Interviewer: An arginine stands in a loop beside hydrophobic strands at this site on the molybdopterin synthase sulfur carrier subunit.

The target is: MKIRVRCFAAVRDIVGAGELIVELPEGSTLGHLVQQLSSRFPRLQSLAGSVLFSVNREYASVETQLAAGDEVAFIPPVSGGSGV

The starting minibinder is: SLEARKELRKMVDKLEDAFDAGASLDDLGKLVDEIIDFARKNIPVPGETVPQRVFKNVIENADEYAKSIESKEDFFILVIIVFKAFLQ

Predicted starting complex, target first:
Amino acid sequence: MKIRVRCFAAVRDIVGAGELIVELPEGSTLGHLVQQLSSRFPRLQSLAGSVLFSVNREYASVETQLAAGDEVAFIPPVSGGSGV
Amino acid sequence: SLEARKELRKMVDKLEDAFDAGASLDDLGKLVDEIIDFARKNIPVPGETVPQRVFKNVIENADEYAKSIESKEDFFILVIIVFKAFLQ
């Protein structure tokens, strides 16, 4: 099944595009998508726990099951705030 | 407050409906500006969850998000997503 992925801020910078298509096995979850992208783009691991995920504009968790044609967004914060 | 969150939800629903109806970029921009200003003035934001932290970050750094995004449409989608996630 084909999933549309929107990438913002640091995620866009790491992936090199604001949008891409990812192909996943039928019945895959958001967590499977995140794993596949992290394998392709290892620097995404540096953002672990900071990224807001959505499926079809609705807040989602890694347990969320995906369907063909779903739109997934990855939205990180733009500044760390702490300076560390 | 609960009343401010209900009003914010109405404003976000209006933005999403206008976006899906093909409203002009100028009209959508005015709605987004109004929504961010309302949130800054009326919505206390704890930073405890990922949606709360990202929501706070968007309302505090809206110009930085807007500059980092190639199209105004993508920025409007970001606002819709983040605000709906915060309000759920």

How do they meet?

Designer: That arginine, target R57, forms salt bridges with binder E16 and D20, while binder helices 3 to 5 cover target F8, L52, I75 and V78. All structures and binding changes here are computed predictions, not measurements.

Interviewer: Each step modifies the best design so far. Would P44V/A66F bind more weakly or more strongly?

Designer: More strongly, the prediction says, so both replacements stay. Neither loop position 44 nor helix 4 position 66 steadily touches the target, before or after, so contacts don't explain the gain.

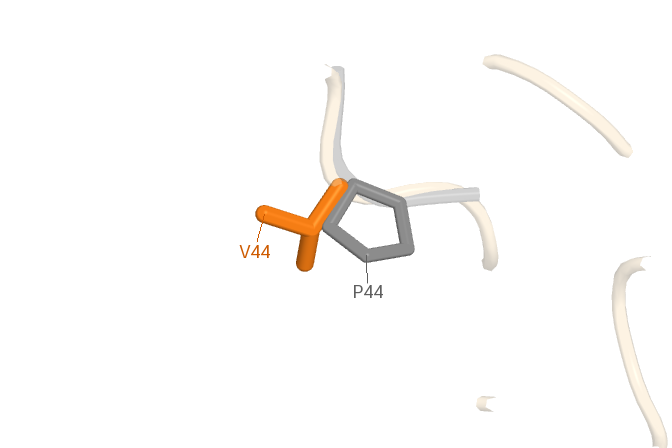
P44V, old side chain gray and new orange, with no target residue (otherwise blue) near enough to draw. Dashes in these pictures mark polar contacts in a single prediction; the text goes by what most predictions agree on, which may be fewer bonds.

Interviewer: Does E16K/I81V compromise binding?

Designer: Yes, it is predicted to, and we drop it. Lysine cannot keep binder E16's salt bridge to target R57, and the shorter V81 loses target S54 and I75. Either loss could matter.

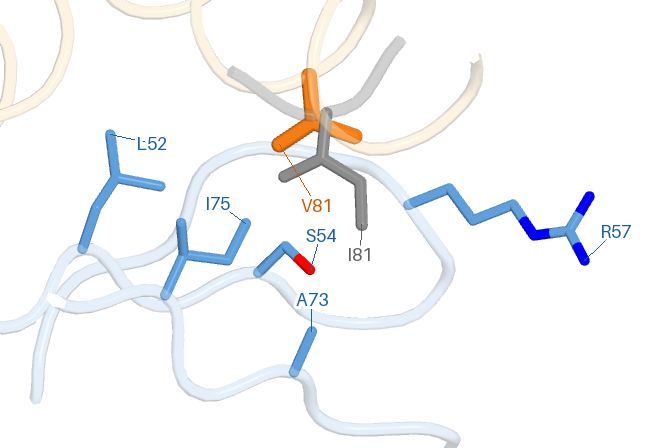
I81V with target S54, R57 and I75.

Interviewer: Is F19E/D20T/V54I/E64N an upgrade?

Designer: No, a predicted downgrade. Binder E19 gains a salt bridge to target R57, but those from positions 16 and 20 disappear, and binder N64 only grazes target V78. That may outweigh binder I54's added reach to target P76 and P77.

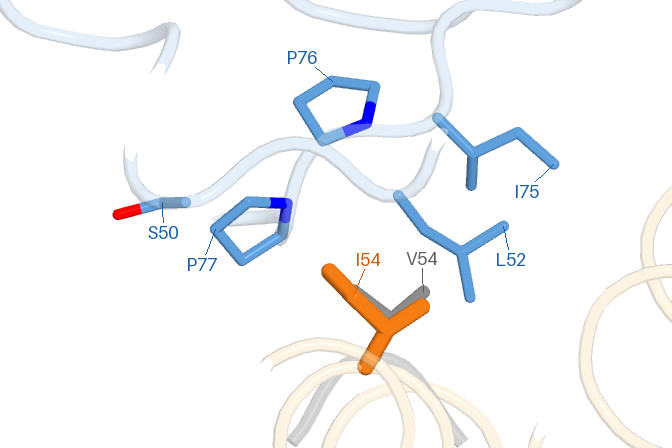
V54I with target L52, P76 and P77.

Interviewer: Does E64V/V82R disrupt association?

Designer: Yes, severely in the model. Binder V64 loses target V78, while position 82 trades packing against target I75 for glancing contacts. The pose shifts, perhaps because a long, charged arginine suits this hydrophobic patch poorly.

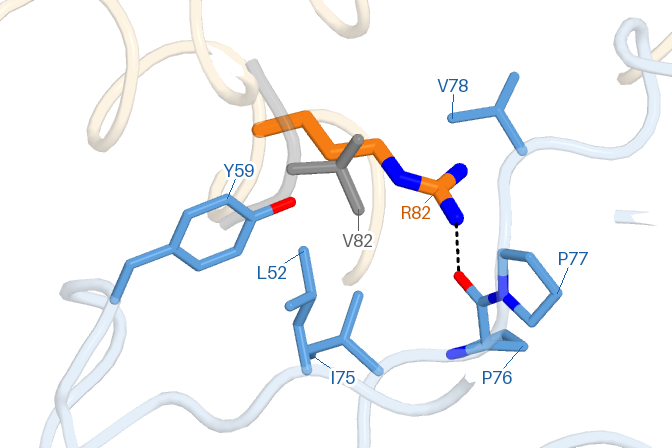
V82R with target Y59, I75, P76 and V78.

Interviewer: Would you expect D20Q/V50L/N61L/A85Q to loosen the hold?

Designer: Yes, I'd expect a far looser hold. The original residues meet target R57, L52, V78 and Y59, respectively. The variant cannot be placed reliably, so there are no new contacts to interpret.

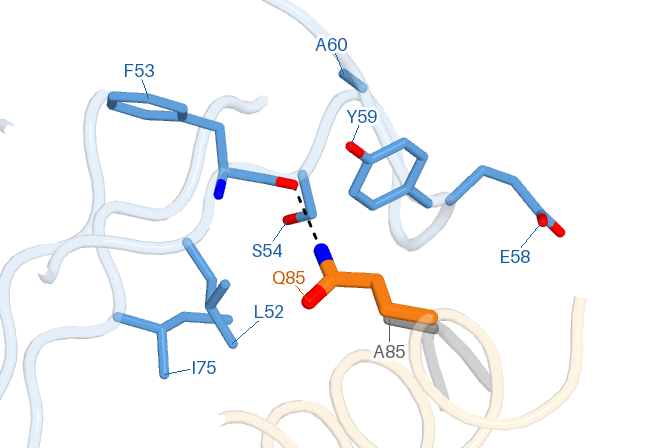
A85Q with target L52 and Y59.

Interviewer: Tell me whether N57V/I81Y leaves binding better or worse.

Designer: Far worse, by prediction. Binder Y81 touches more of the target and hydrogen-bonds to its E71. But valine lacks the amide that binder N57 bonds to target V78's backbone, and binder N61 and E64 also lose V78. Extra contacts apparently don't compensate for releasing that loop.

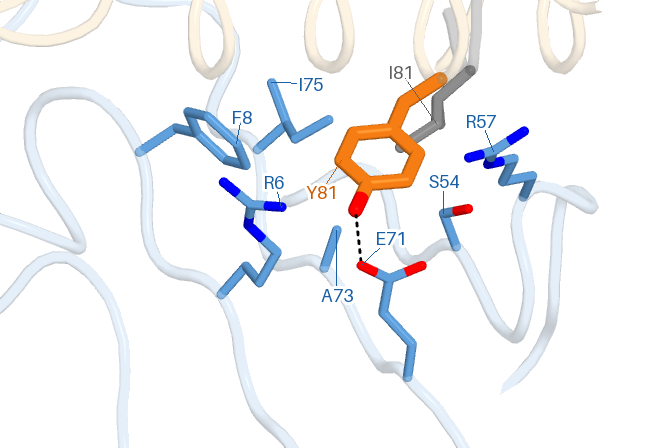
I81Y with target R6, F8, E71 and I75.

Interviewer: Would I81V/K84R bind more weakly or more strongly?

Designer: More weakly, the model suggests. Binder V81 keeps isoleucine's partners, whereas R84, though still positive, loses the salt bridge to target E58. That loss is a plausible cause, but it isn't isolated.

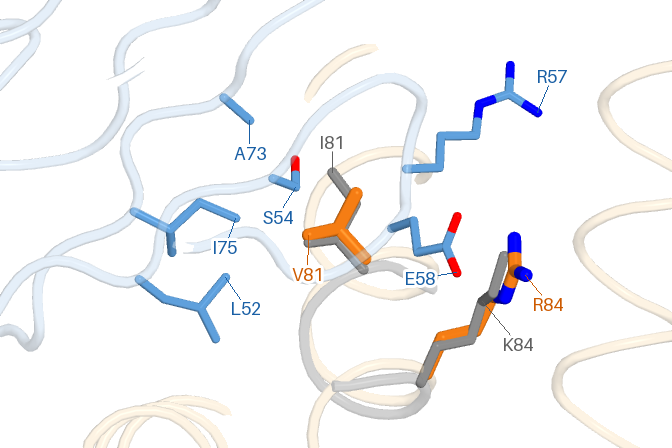
I81V/K84R with target S54, R57, E58 and I75.

Interviewer: Does E64L/V82T compromise binding?

Designer: No, predicted binding about matches the best design so far, which stays unchanged. Binder L64 still rests against target V78, and T82, shaped much like valine, against target I75. Preserved packing probably explains the tie.

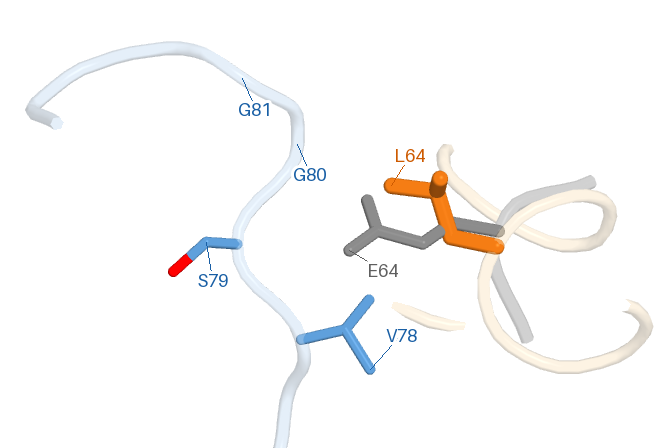
E64L with target V78, S79 and G80.

Interviewer: Is E16L/K84L an upgrade?

Designer: No, a computed downgrade. The uncharged leucines give up salt bridges to target R57 and E58 without finding steady packing in return. Binder D20 and E70 lose their salt bridges too.

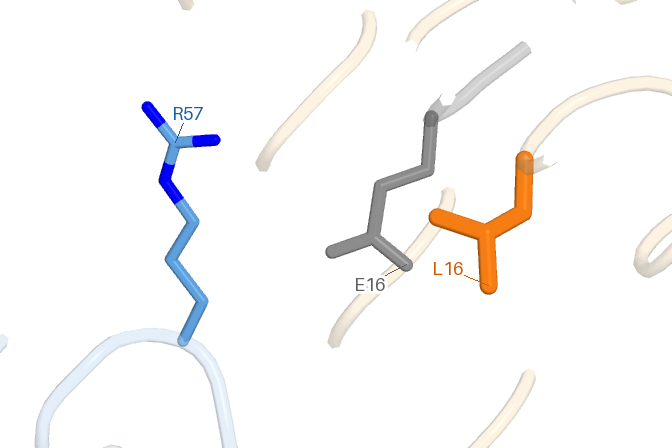
E16L with target R57.

Interviewer: Does V54I/S68E/E73N/V82P disrupt association?

Designer: No, predicted association improves, and all four carry forward. Binder I54 extends from target L52 to I75, P76 and P77. Where binder S68 only brushes the target, E68 bonds to its A9 backbone and pairs with its R12. Binder position 73 gains a hydrogen bond to target E71, and position 82 moves from target I75 to L52. Together these seem to outweigh losing both salt bridges to target R57.

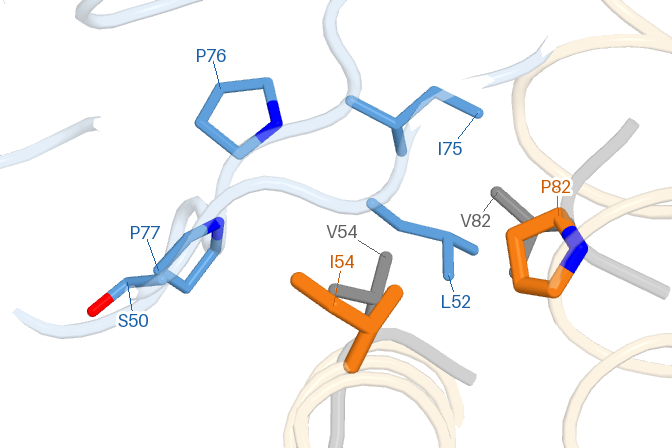
V54I/V82P with target L52, I75, P76 and P77.

Interviewer: Would you expect R53A/D74R to loosen the hold?

Designer: Yes, the modelled hold loosens greatly. Binder R53 has only a faint contact with target G49 to lose. D74R, however, breaks a salt bridge to target R6 and puts positive charge near target R12, so repulsion probably contributes.

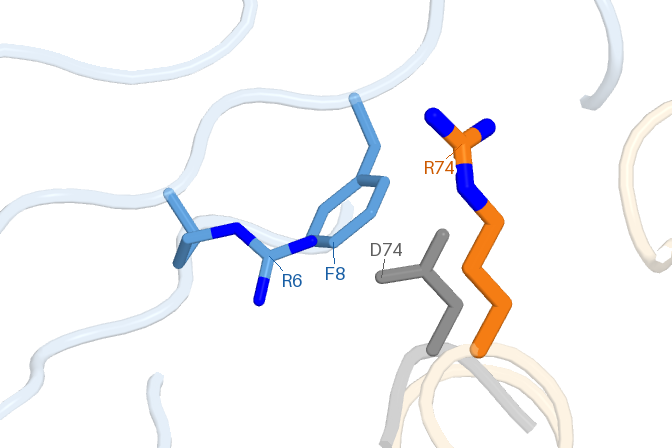
D74R with target R6 and F8.

Interviewer: Tell me whether N57S/E64W leaves binding better or worse.

Designer: Worse, as predicted. Binder S57 keeps the hydrogen bond to target V78's backbone, and binder W64 retains V78 while adding target A9. The contacts don't account for this decline.

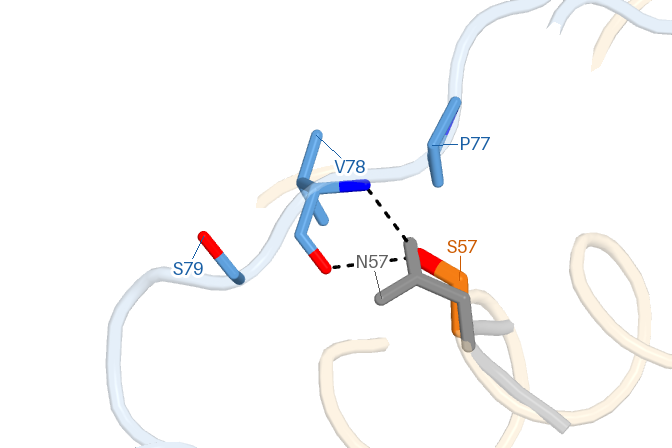
N57S with target P77, V78 and S79.

Interviewer: Would V50M/D74E/I81N/A85W bind more weakly or more strongly?

Designer: Far more weakly, the model suggests, and no dependable pose emerges. Binder positions 50 and 85 grow bulkier where they previously meet target L52, and hydrophobic position 81 turns polar. Crowding or lost packing is possible, but the cause stays uncertain.

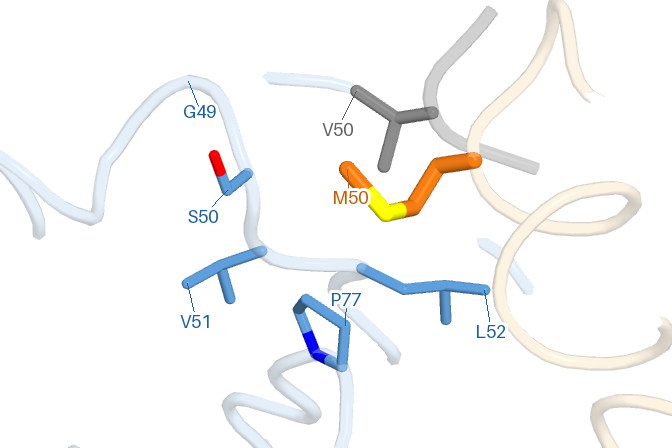
V50M with target S50, L52 and P77.

Interviewer: Does I77M/I81F compromise binding?

Designer: Yes, heavily in the prediction. Binder M77 keeps target F8 but loses A73 and I75. Binder F81 reaches more residues, yet Y65 loses its bond to target P76's backbone. As with tyrosine, a ring at 81 may displace neighbouring contacts.

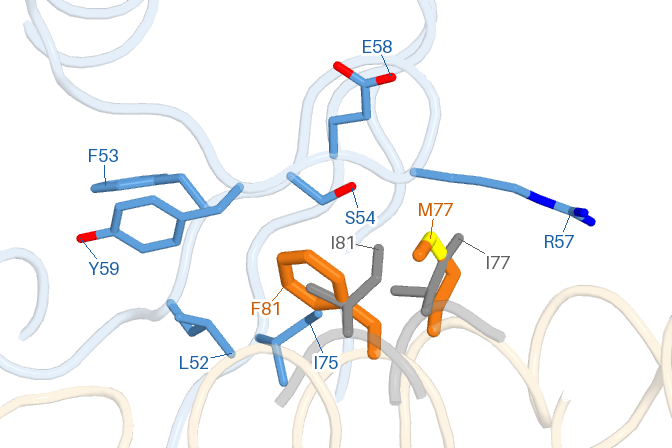
I77M/I81F with target L52, F53, Y59 and I75.

Interviewer: Is F19L/N57D/I81V/P82V an upgrade?

Designer: No, a large predicted downgrade. Binder D57 adds hydrogen bonds to target S79, and the salt bridges to target R57 return. But binder position 82 swaps target L52 for I75, while binder P51 loses L52, I54 loses I75, and E68 loses its backbone bond. That arrangement may matter more than the polar gains.

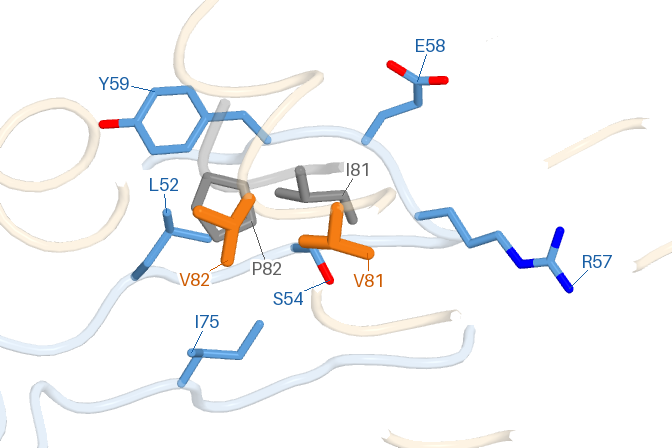
I81V/P82V with target L52, R57, Y59 and I75.

Interviewer: Does S1G/I81V disrupt association?

Designer: No, association is predicted to improve, and both stay. Binder position 1 has no lasting contact either way, and V81 keeps target S54, R57, Y59 and I75, so contacts leave the gain unexplained. Earlier setbacks involving I81V may reflect its companion replacements or different surroundings.

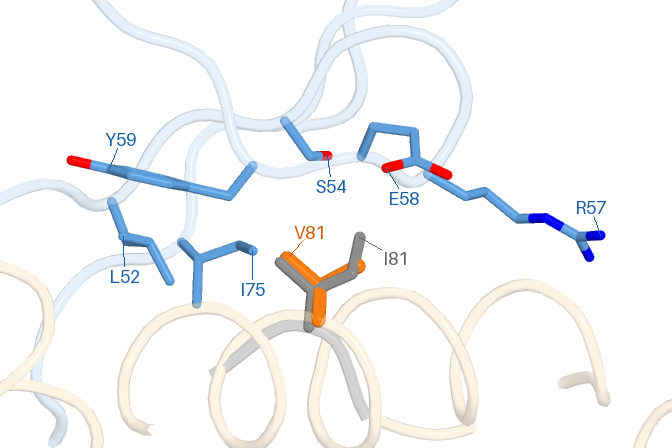
I81V with target S54, R57, Y59 and I75.

Interviewer: Which design is best overall?

Designer: The one carrying S1G/P44V/V54I/A66F/S68E/E73N/I81V/V82P, predicted to bind far better than the start.

Its sequence is: GLEARKELRKMVDKLEDAFDAGASLDDLGKLVDEIIDFARKNIVVPGETVPQRIFKNVIENADEYFKEIESKNDFFILVIVPFKAFLQ

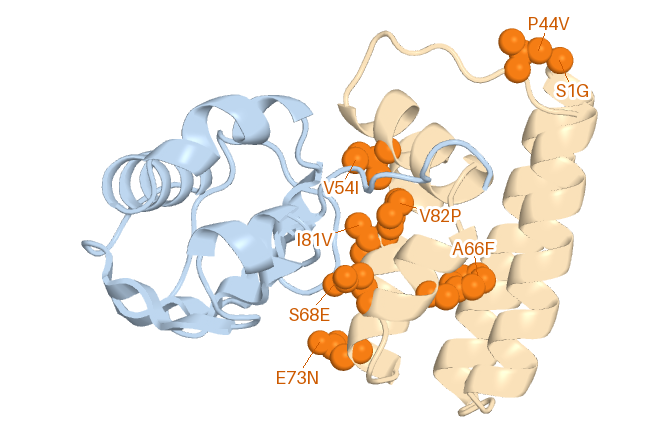
The final complex, target pale blue and binder pale orange, with side chains that differ from the start as orange spheres.

Interviewer: What does this target want from a binder?

Designer: The predictions favor compact hydrophobic side chains at the centre: binder V50, P51, I54, P82 and A85 around target L52, and binder I77, L78 and V81 over target I75.

Around that core, they favor acids at binder 68 and 74 facing target R12 and R6, binder N73 bonding to target E71, and binder N57 and Y65 bonding to the backbone of target V78 and P76. Salt bridges to target R57 appear dispensable in this arrangement, where binder F76 and V81 lie against it.

They argue against arginine at binder 74 or 82, aromatic rings at 81, and giving up position 57's hydrogen bond. Enlarging 50 and 85 also looks risky. Because the replacements come in groups, each of these preferences remains an inference.